# Fitting a helical minibinder to a DUF3343 protein

The site on the DUF3343 domain-containing protein from Dehalobacterium formicoaceticum posed a problem of mixed chemistry. Methionine, proline and leucine side chains lay beside arginines and small polar residues, so a binder had to cover greasy surface without stranding polar groups away from water.

Target sequence: MTLENSYCVVIACGNTHVAMKVQKILNERGFNVFMMPTLRKIAAGCGLSIRFSSDELSNIQKSVYEMSIEPSLHQFYKVETNMGKYKVSQIG

Starting minibinder, 66 residues: DEEDEELAPLASEEELDALIIRYIMLQSYLNNNSDASADTKAEVKKLIKKIEKFFKAYIKRILAAQ

The two are predicted to dock like this:
């Protein structure tokens, strides 16, 4: 039931303005999000990502959609760690 | 370099990736092992805070370049 617990979701942001806006609004809405550097496999534009628990993915996606930011400037990735390796896959 | 004082300069992008993954794994450990000993959890939290301090300095430099 918790075998995939090294799984989180990040929002790869296209520029620093988007990263700051998304983090601020998500914090104001009570989500637990953390800004961190972007993994190189994600190939994001500004090098800033926002990490959060997969449990909040649906609500966070809706909140980000409501911000009316260009879709190409925020892309969602799943980050899985397994057997000392990691995978990233785009999910939105 | 002295602005990165207690943190060694990043030698490569691979080292940054490894630090990010370690951070994610440490957070996952705490989420999944709430019943671990207080000493173990304190050590994990200490490592997490050290990594977060480094990330804050790193991000501050990115934002200042804007």
């Amino acid at each position: 039931m918790t075998l995939e617990n090294s799984y989180c979701v990040v929002i790869a942001c296209g520029n620093t303005h988007v990263a700051m806006k998304v983090q601020k609004i998500l914090n104001e809405r009570g989500f637990n999000v953390f800004m961190m550097p972007t993994l190189r496999k994600i190939a994001a534009g500004c090098g800033l990502s926002i990490r959060f628990s997969s449990d909040e993915l649906s609500n966070i996606q809706k909140s980000v959609y409501e911000m009316s930011i260009e879709p190409s400037l925020h892309q969602f990735y799943k980050v899985e760690t397994n057997m000392g390796k990691y995978k990233v896959s785009q999910i939105g | 370099d002295e602005e990165d004082e207690e943190l060694a300069p990043l030698a490569s992008e691979e080292e940054l990736d490894a630090l990010i993954i370690r951070y994610i794994m440490l957070q996952s450990y705490l989420n999944n092992n709430s019943d671990a000993s207080a000493d173990t959890k304190a050590e994990v939290k200490k490592l997490i805070k050290k990594i977060e301090k480094f990330f804050k300095a790193y991000i501050k430099r990115i934002l200042a370049a804007q």

All structures here, and all verdicts on binding, came from computation rather than experiment. A script chose the replacements, and each mutant was compared with the reference, meaning the best design up to that point. Replaced residues always belong to the binder, and target residues are identified as such.

## The rim and the second helix

The first mutant had lysine in place of Asn32, a first-helix residue that only grazed the target's Asn5. It was predicted to bind about as well as the starting design, which remained the reference. The lysine rested more fully against that asparagine, but contact with a polar loop at the rim was apparently worth little.

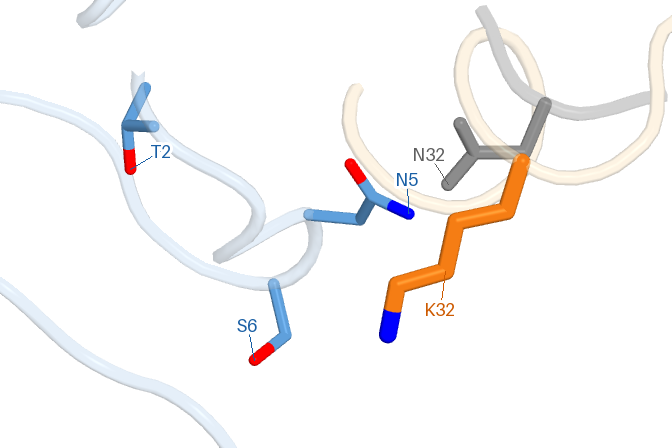
Lysine (orange) in place of Asn32 (gray), with the target's Thr2, Asn5 and Ser6 in blue. These views use one predicted model apiece and draw its polar contacts as dashes; the text follows the consensus of the predictions, so the two can differ.

Next came proline in place of Glu52, which brushed the target's Phe34, and isoleucine in place of Tyr58, which lay against the target's Pro37. The pair was predicted to diminish binding and was dropped. Ile58 kept the proline contact, Pro52 had no steady partner, and the binder's Tyr23 and Ile59 both lost the target's Met36, despite gains elsewhere. Proline may have distorted the second helix, though neither replacement was tested alone.

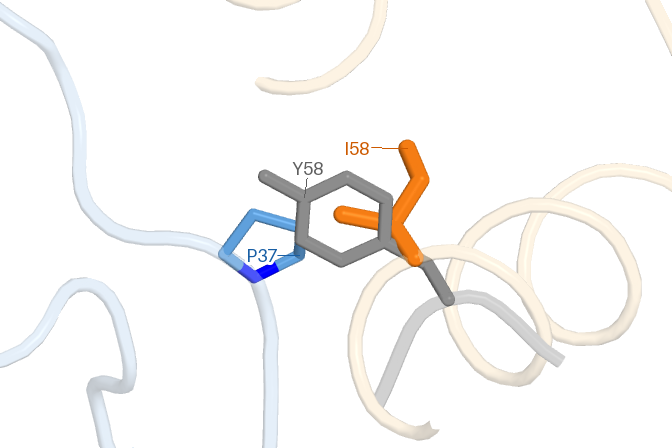
Isoleucine in place of Tyr58, beside the target's Pro37.

Threonine in place of Leu47 changed a second-helix residue with no steady target contact. Predicted binding stayed level, and the reference stood. Threonine made no lasting contact either, probably because this position lay outside the interface.

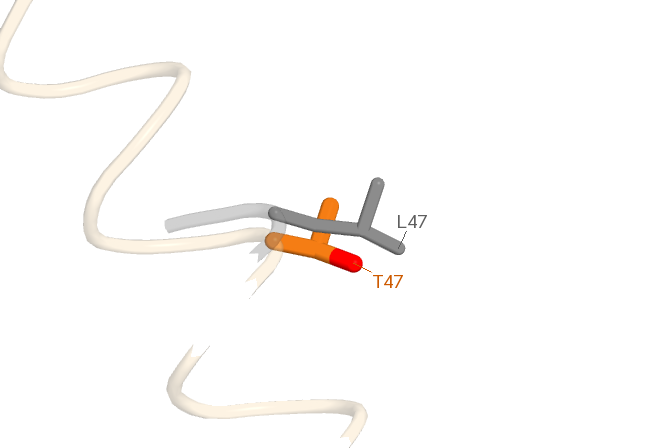
Threonine in place of Leu47, with no target residue near enough to be drawn.

## The central strands and the Arg40 loop

One mutant combined glutamate in place of Tyr23, which leaned on the target's Met36 and Arg51, with glutamine in place of Glu52, at the fringe of the target's Phe34. It was predicted to bind much like the reference and was not kept. Glu23 formed a salt bridge with the arginine, and Gln52 settled against the phenylalanine. The binder's Ile24 also reached the arginine as Gln27 left it. The new charge pair may simply have offset the lost aromatic packing.

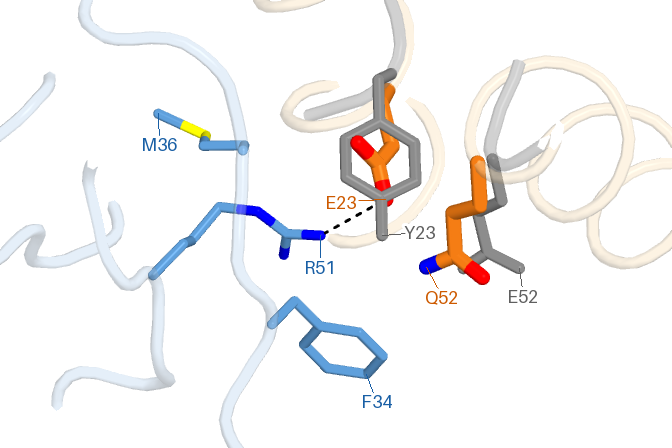
Glutamate in place of Tyr23 and glutamine in place of Glu52, with the target's Phe34, Met36 and Arg51.

Glycine was then tried in place of Asp17. This first-helix aspartate sat against the target's Leu39 and Arg40, hydrogen bonding to that arginine's backbone and to the target's Tyr86. The mutant was predicted to bind worse, so aspartate stayed. Glycine held none of these contacts. The likely cost was the loss of a polar anchor, perhaps compounded by glycine's tendency to loosen helices.

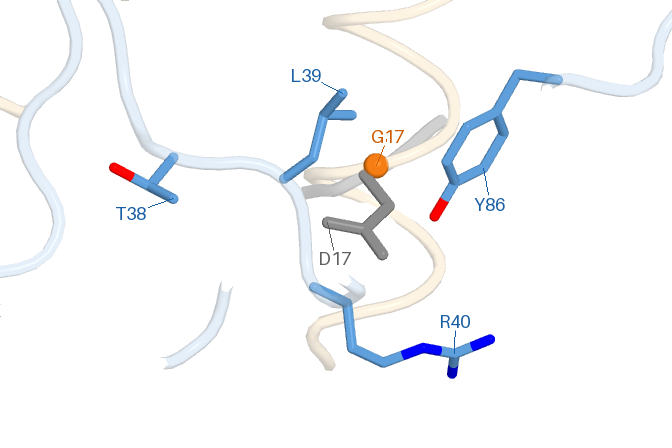
Glycine in place of Asp17, near the target's Thr38, Leu39, Arg40 and Tyr86.

Proline in place of Tyr23 arrived with threonine in place of Ile59. The tyrosine had touched the target's Met36 and Arg51, and the second-helix isoleucine its Met35, Met36 and Leu48. No real change in binding was predicted, and neither was retained. Thr59 kept the isoleucine's partners and added the target's Pro37, while Pro23 only skimmed the arginine. Threonine's branched shape may have let it mimic isoleucine, but the contacts did not explain why a proline within the helix was tolerated.

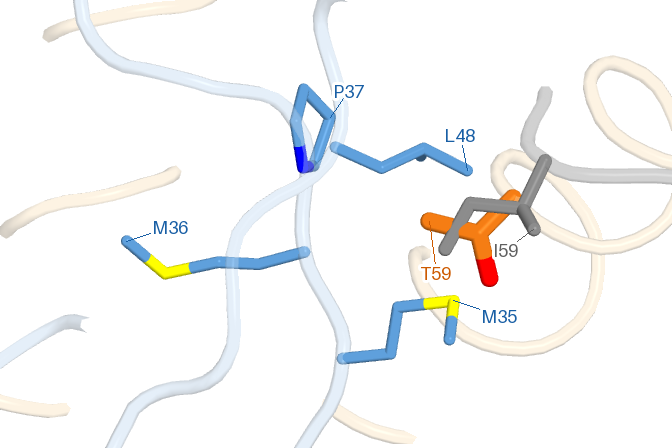
Threonine in place of Ile59, among the target's Met35, Met36, Pro37 and Leu48.

Methionine went in place of both Phe55, which covered the target's Met36 and Pro37, and the terminal Gln66, which met the target's Thr16. This left predicted binding essentially unchanged, along with the reference. Met55 touched the target's Phe34 and Pro37, while Met66 hardly reached the threonine. A flexible hydrophobic chain seemed an adequate substitute for the ring on this nonpolar patch.

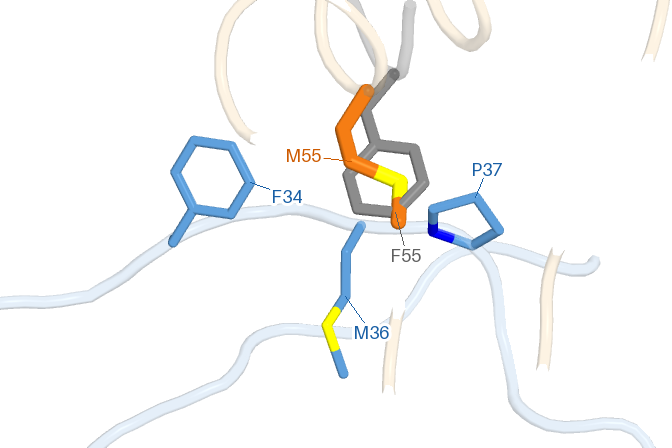
Methionine in place of Phe55, with the target's Phe34, Met36 and Pro37.

Another mutant carried leucine in place of Ile21, a first-helix neighbor of the target's Leu39, Thr81 and Tyr86, and histidine in place of Phe55, over the target's Met36 and Pro37. Together they were predicted to diminish binding and were discarded. Leu21 lost the threonine, His55 kept the old partners, and the binder's Leu16 came away from the proline. Either the altered branching or a more polar ring on a greasy surface could have been responsible.

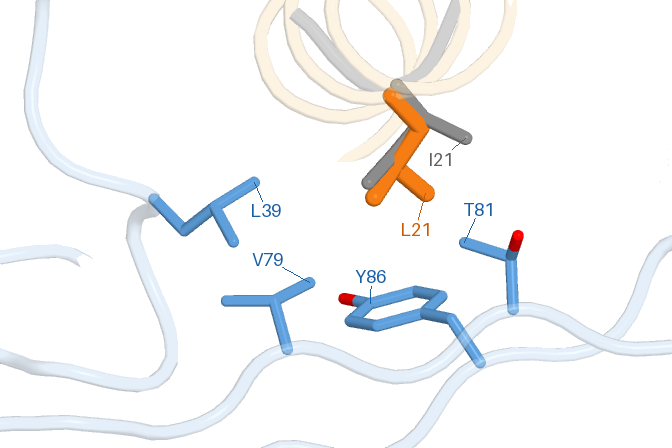
Leucine in place of Ile21, with the target's Leu39, Val79, Thr81 and Tyr86.

Three replacements then came together: glutamate in place of Asp17, glutamate in place of Ile20 and valine in place of Ile21. On the target, the aspartate had engaged Leu39, Arg40 and Tyr86, the first isoleucine Met36, Pro37 and Leu39, and the second Leu39, Thr81 and Tyr86. The combination was predicted to boost binding and became the reference.

Glu17 made a salt bridge with the target's Arg40 while preserving the hydrogen bond to its Tyr86. Glu20 kept the isoleucine's partners, presumably through its methylene groups, and Val21 traded the target's Leu39 for its Gly84. The longer acid's reach at position 17 was a plausible cause, but the three effects could not be separated.

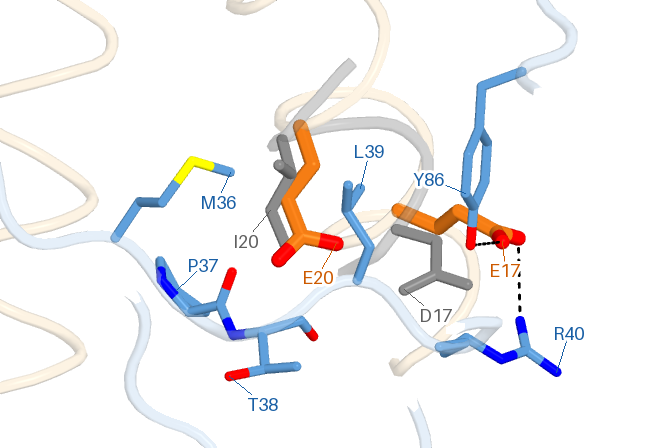
Glutamate in place of both Ile20 and Asp17, with the target's Met36 through Arg40 and Tyr86.

## Beside the target's N-terminal loop

Farther along the first helix, isoleucine went in place of Ser28, which made only glancing contact with the target's Cys8. This mutant was predicted to bind better and took over as the reference. Ile28 lay against the target's Ser6 and Tyr7, although the binder's Tyr23 lost a hydrogen bond to the target's Arg51. As the only replacement, isoleucine earned the credit, probably by covering loop surface that serine was too small to reach.

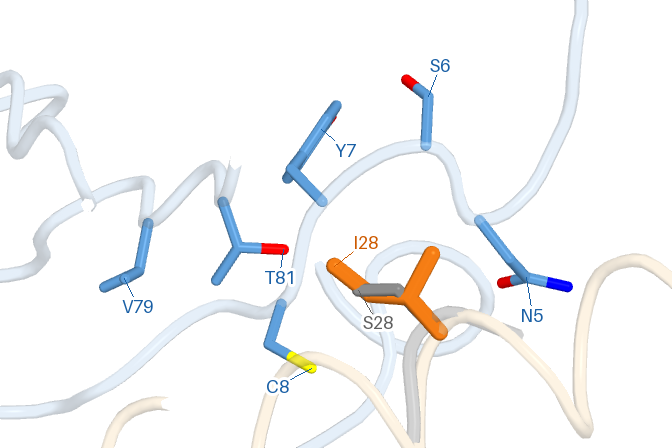
Isoleucine in place of Ser28, with the target's Asn5 through Cys8, Val79 and Thr81.

Asparagine in place of Ile28 was paired with histidine in place of Asn32. The isoleucine had covered the target's Ser6 and Tyr7, while Asn32 lightly touched the target's Asn5 and Ser6. The result was predicted to bind worse, and the reference held. Asn28 kept only the serine, His32 scarcely reached it, and the binder's Tyr23 left the target's Arg51. This fitted a preference for nonpolar bulk at position 28, though the histidine may have contributed.

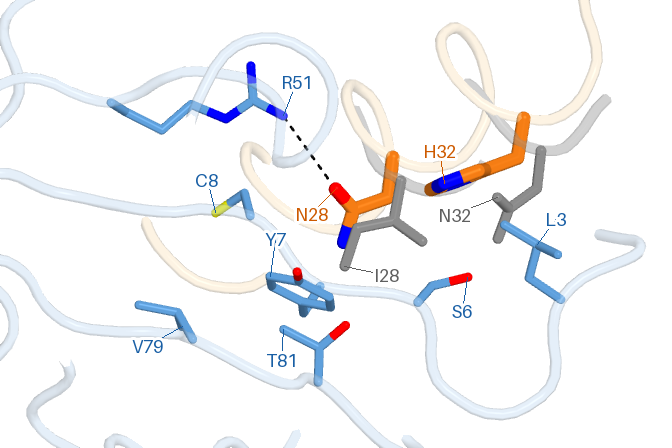
Asparagine in place of Ile28 and histidine in place of Asn32, with target residues including Ser6, Tyr7 and Cys8.

Leucine in place of Tyr23, a partner of the target's Met36 and Arg51, accompanied histidine in place of Ile28, a partner of its Ser6 and Tyr7. These replacements were predicted to diminish binding sharply and were not carried forward. His28 merely brushed the serine, and Leu23 kept only the arginine. The binder's Ile24 and Gln27 lost the target's Val79 and Arg51, respectively, although its Glu52 gained a salt bridge to that arginine. Because position 23 had tolerated drastic changes earlier, histidine's poor fit was the likelier cause, but it was not isolated.

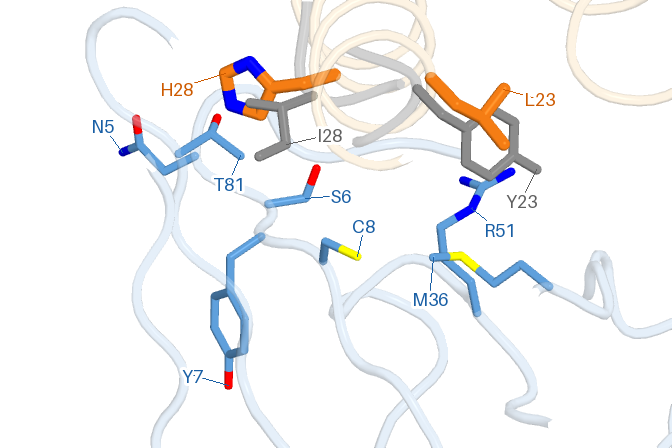
Histidine in place of Ile28 and leucine in place of Tyr23, with target residues including Ser6, Tyr7, Met36 and Arg51.

## The target's arginines and the Leu48 patch

The next mutant had aspartate in place of Glu14, which only just reached the target's Arg40, and methionine in place of Ile62, which had no steady target contact in this reference. It was predicted to bind better, and both replacements entered the reference. Asp14, on the first helix, formed a salt bridge with the arginine, while Met62, on the second, reached the target's Leu48. Both the charge pairing and the longer hydrophobic chain suited their surroundings, so either or both may have helped.

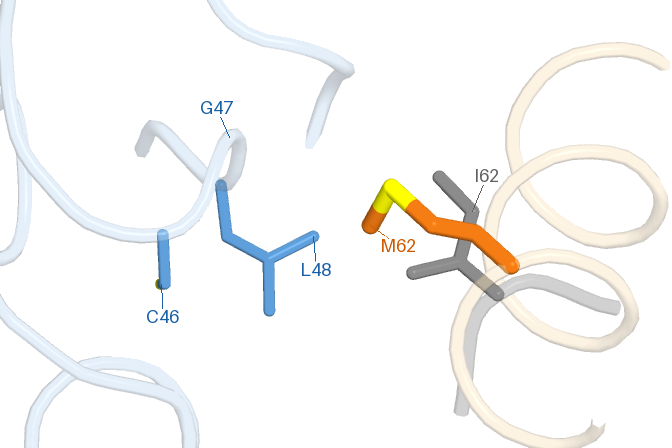
Methionine in place of Ile62, beside the target's Cys46, Gly47 and Leu48.

In the middle of the first helix, leucine went in place of Ile24, which touched the target's Cys8, Val79 and Thr81, and phenylalanine in place of Gln27, which touched its Arg51. Binding was predicted to stay about the same, so neither was adopted. Leu24 met the target's Cys8, Met36, Arg51 and Val79, and Phe27 spread over its Cys8, Arg51, Phe52 and Ser53. The arginine also gained a hydrogen bond with the binder's Tyr23 and a salt bridge with its Glu52. These richer contacts did not explain the flat result.

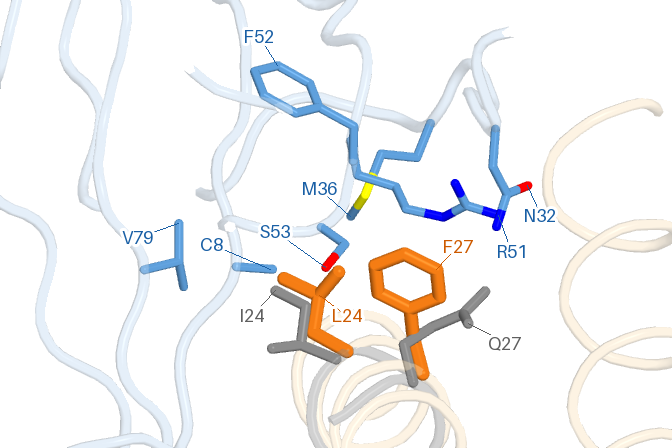
Leucine in place of Ile24 and phenylalanine in place of Gln27, with target residues including Cys8, Met36, Arg51 and Val79.

Phenylalanine in place of Gln27, next to the target's Arg51, was also combined with lysine in place of Asn32, which by now rested on the target's Asn5 and hydrogen bonded to its backbone. Predicted binding was comparable to that of the reference, which stayed. Phe27 made the same broad contacts, while Lys32 shifted to the target's Ser6 and gave up the hydrogen bond. Gains and losses may have canceled, or both may have been small.

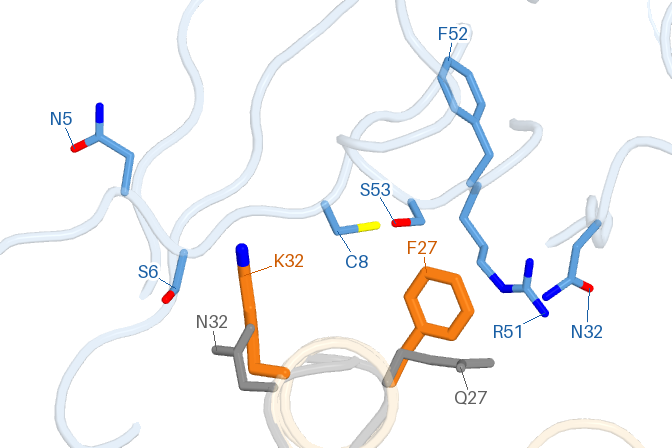
Phenylalanine in place of Gln27 and lysine in place of the binder's Asn32, with target residues including Asn5, Ser6, Arg51 and Phe52.

A further pairing put isoleucine in place of Ala11, a loop residue without a steady target partner, and phenylalanine in place of Gln27, against the target's Arg51. It was predicted neither to boost nor to diminish binding appreciably and was set aside. Ile11 found no lasting contact, and Phe27 repeated its earlier ones. Across three pairings, the ring seemed to add contact without adding predicted affinity.

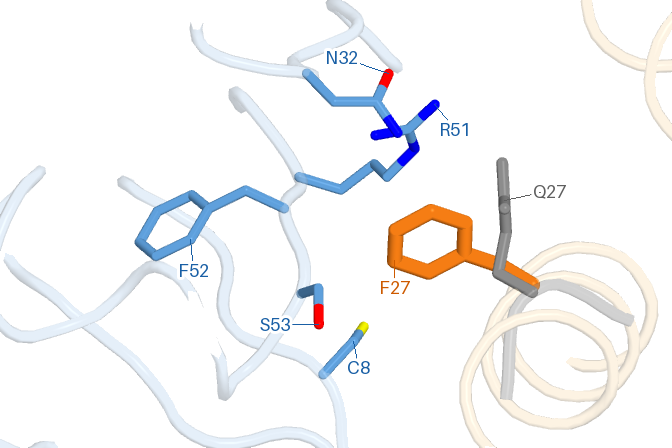
Phenylalanine in place of Gln27, with target residues including Cys8, Arg51, Phe52 and Ser53.

Tyrosine was tried in place of Glu17, which had a salt bridge to the target's Arg40 and both packing and a hydrogen bond with its Tyr86. The mutant was predicted to bind far worse, and glutamate stayed. Tyr17 lay against both residues but made neither polar interaction, and the binder's Asn32 lost its hydrogen bond to the target's Asn5. Taken with the glycine result, this suggested that position 17 needed a carboxylate, for which bulk was no substitute.

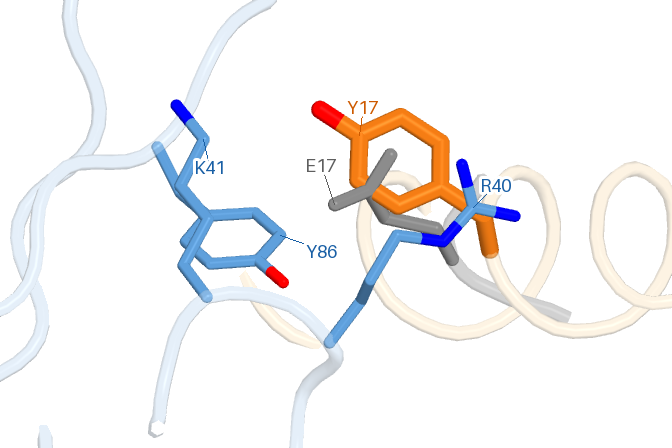
Tyrosine in place of Glu17, with the target's Arg40, Lys41 and Tyr86.

## The interface as a whole

The best design carried Asp14, Glu17, Glu20, Val21, Ile28 and Met62, and it was predicted to bind far better than the starting design, with a confidently modelled interface.

Final sequence: DEEDEELAPLASEDELEALEVRYIMLQIYLNNNSDASADTKAEVKKLIKKIEKFFKAYIKRMLAAQ

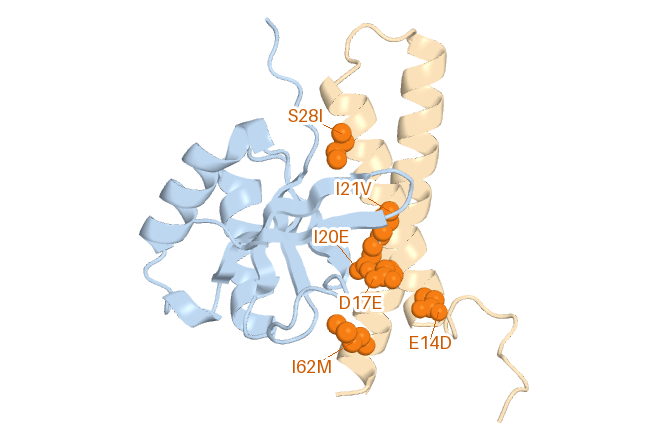
The final complex, with the target in pale blue, the binder in pale orange and side chains that differ from the start as orange spheres.

The predictions favored acidic side chains facing the target's Arg40, supplied by the binder's Glu13, Asp14 and Glu17. The evidence was clearest at position 17, where the acid also hydrogen bonded to the target's Tyr86. Farther along that helix, they favored a branched hydrophobic residue, isoleucine, at position 28 against the target's Ser6 and Tyr7.

Elsewhere, the favored design relied largely on nonpolar packing. The binder's Leu16, Phe55, Tyr58 and Ile59 covered the target's stretch from Met35 to Pro37, Met62 reached the target's Leu48, and Val21 and Ile24 faced the target's Tyr86 and Val79, respectively. Binder positions 23, 27, 32 and 47 accepted some other side chains without predicted benefit.

The predictions argued most directly against glycine or tyrosine at binder position 17. With less certainty, because those replacements came in pairs, they also disfavored asparagine or histidine at 28, proline at 52 with isoleucine at 58, and leucine at 21 with histidine at 55.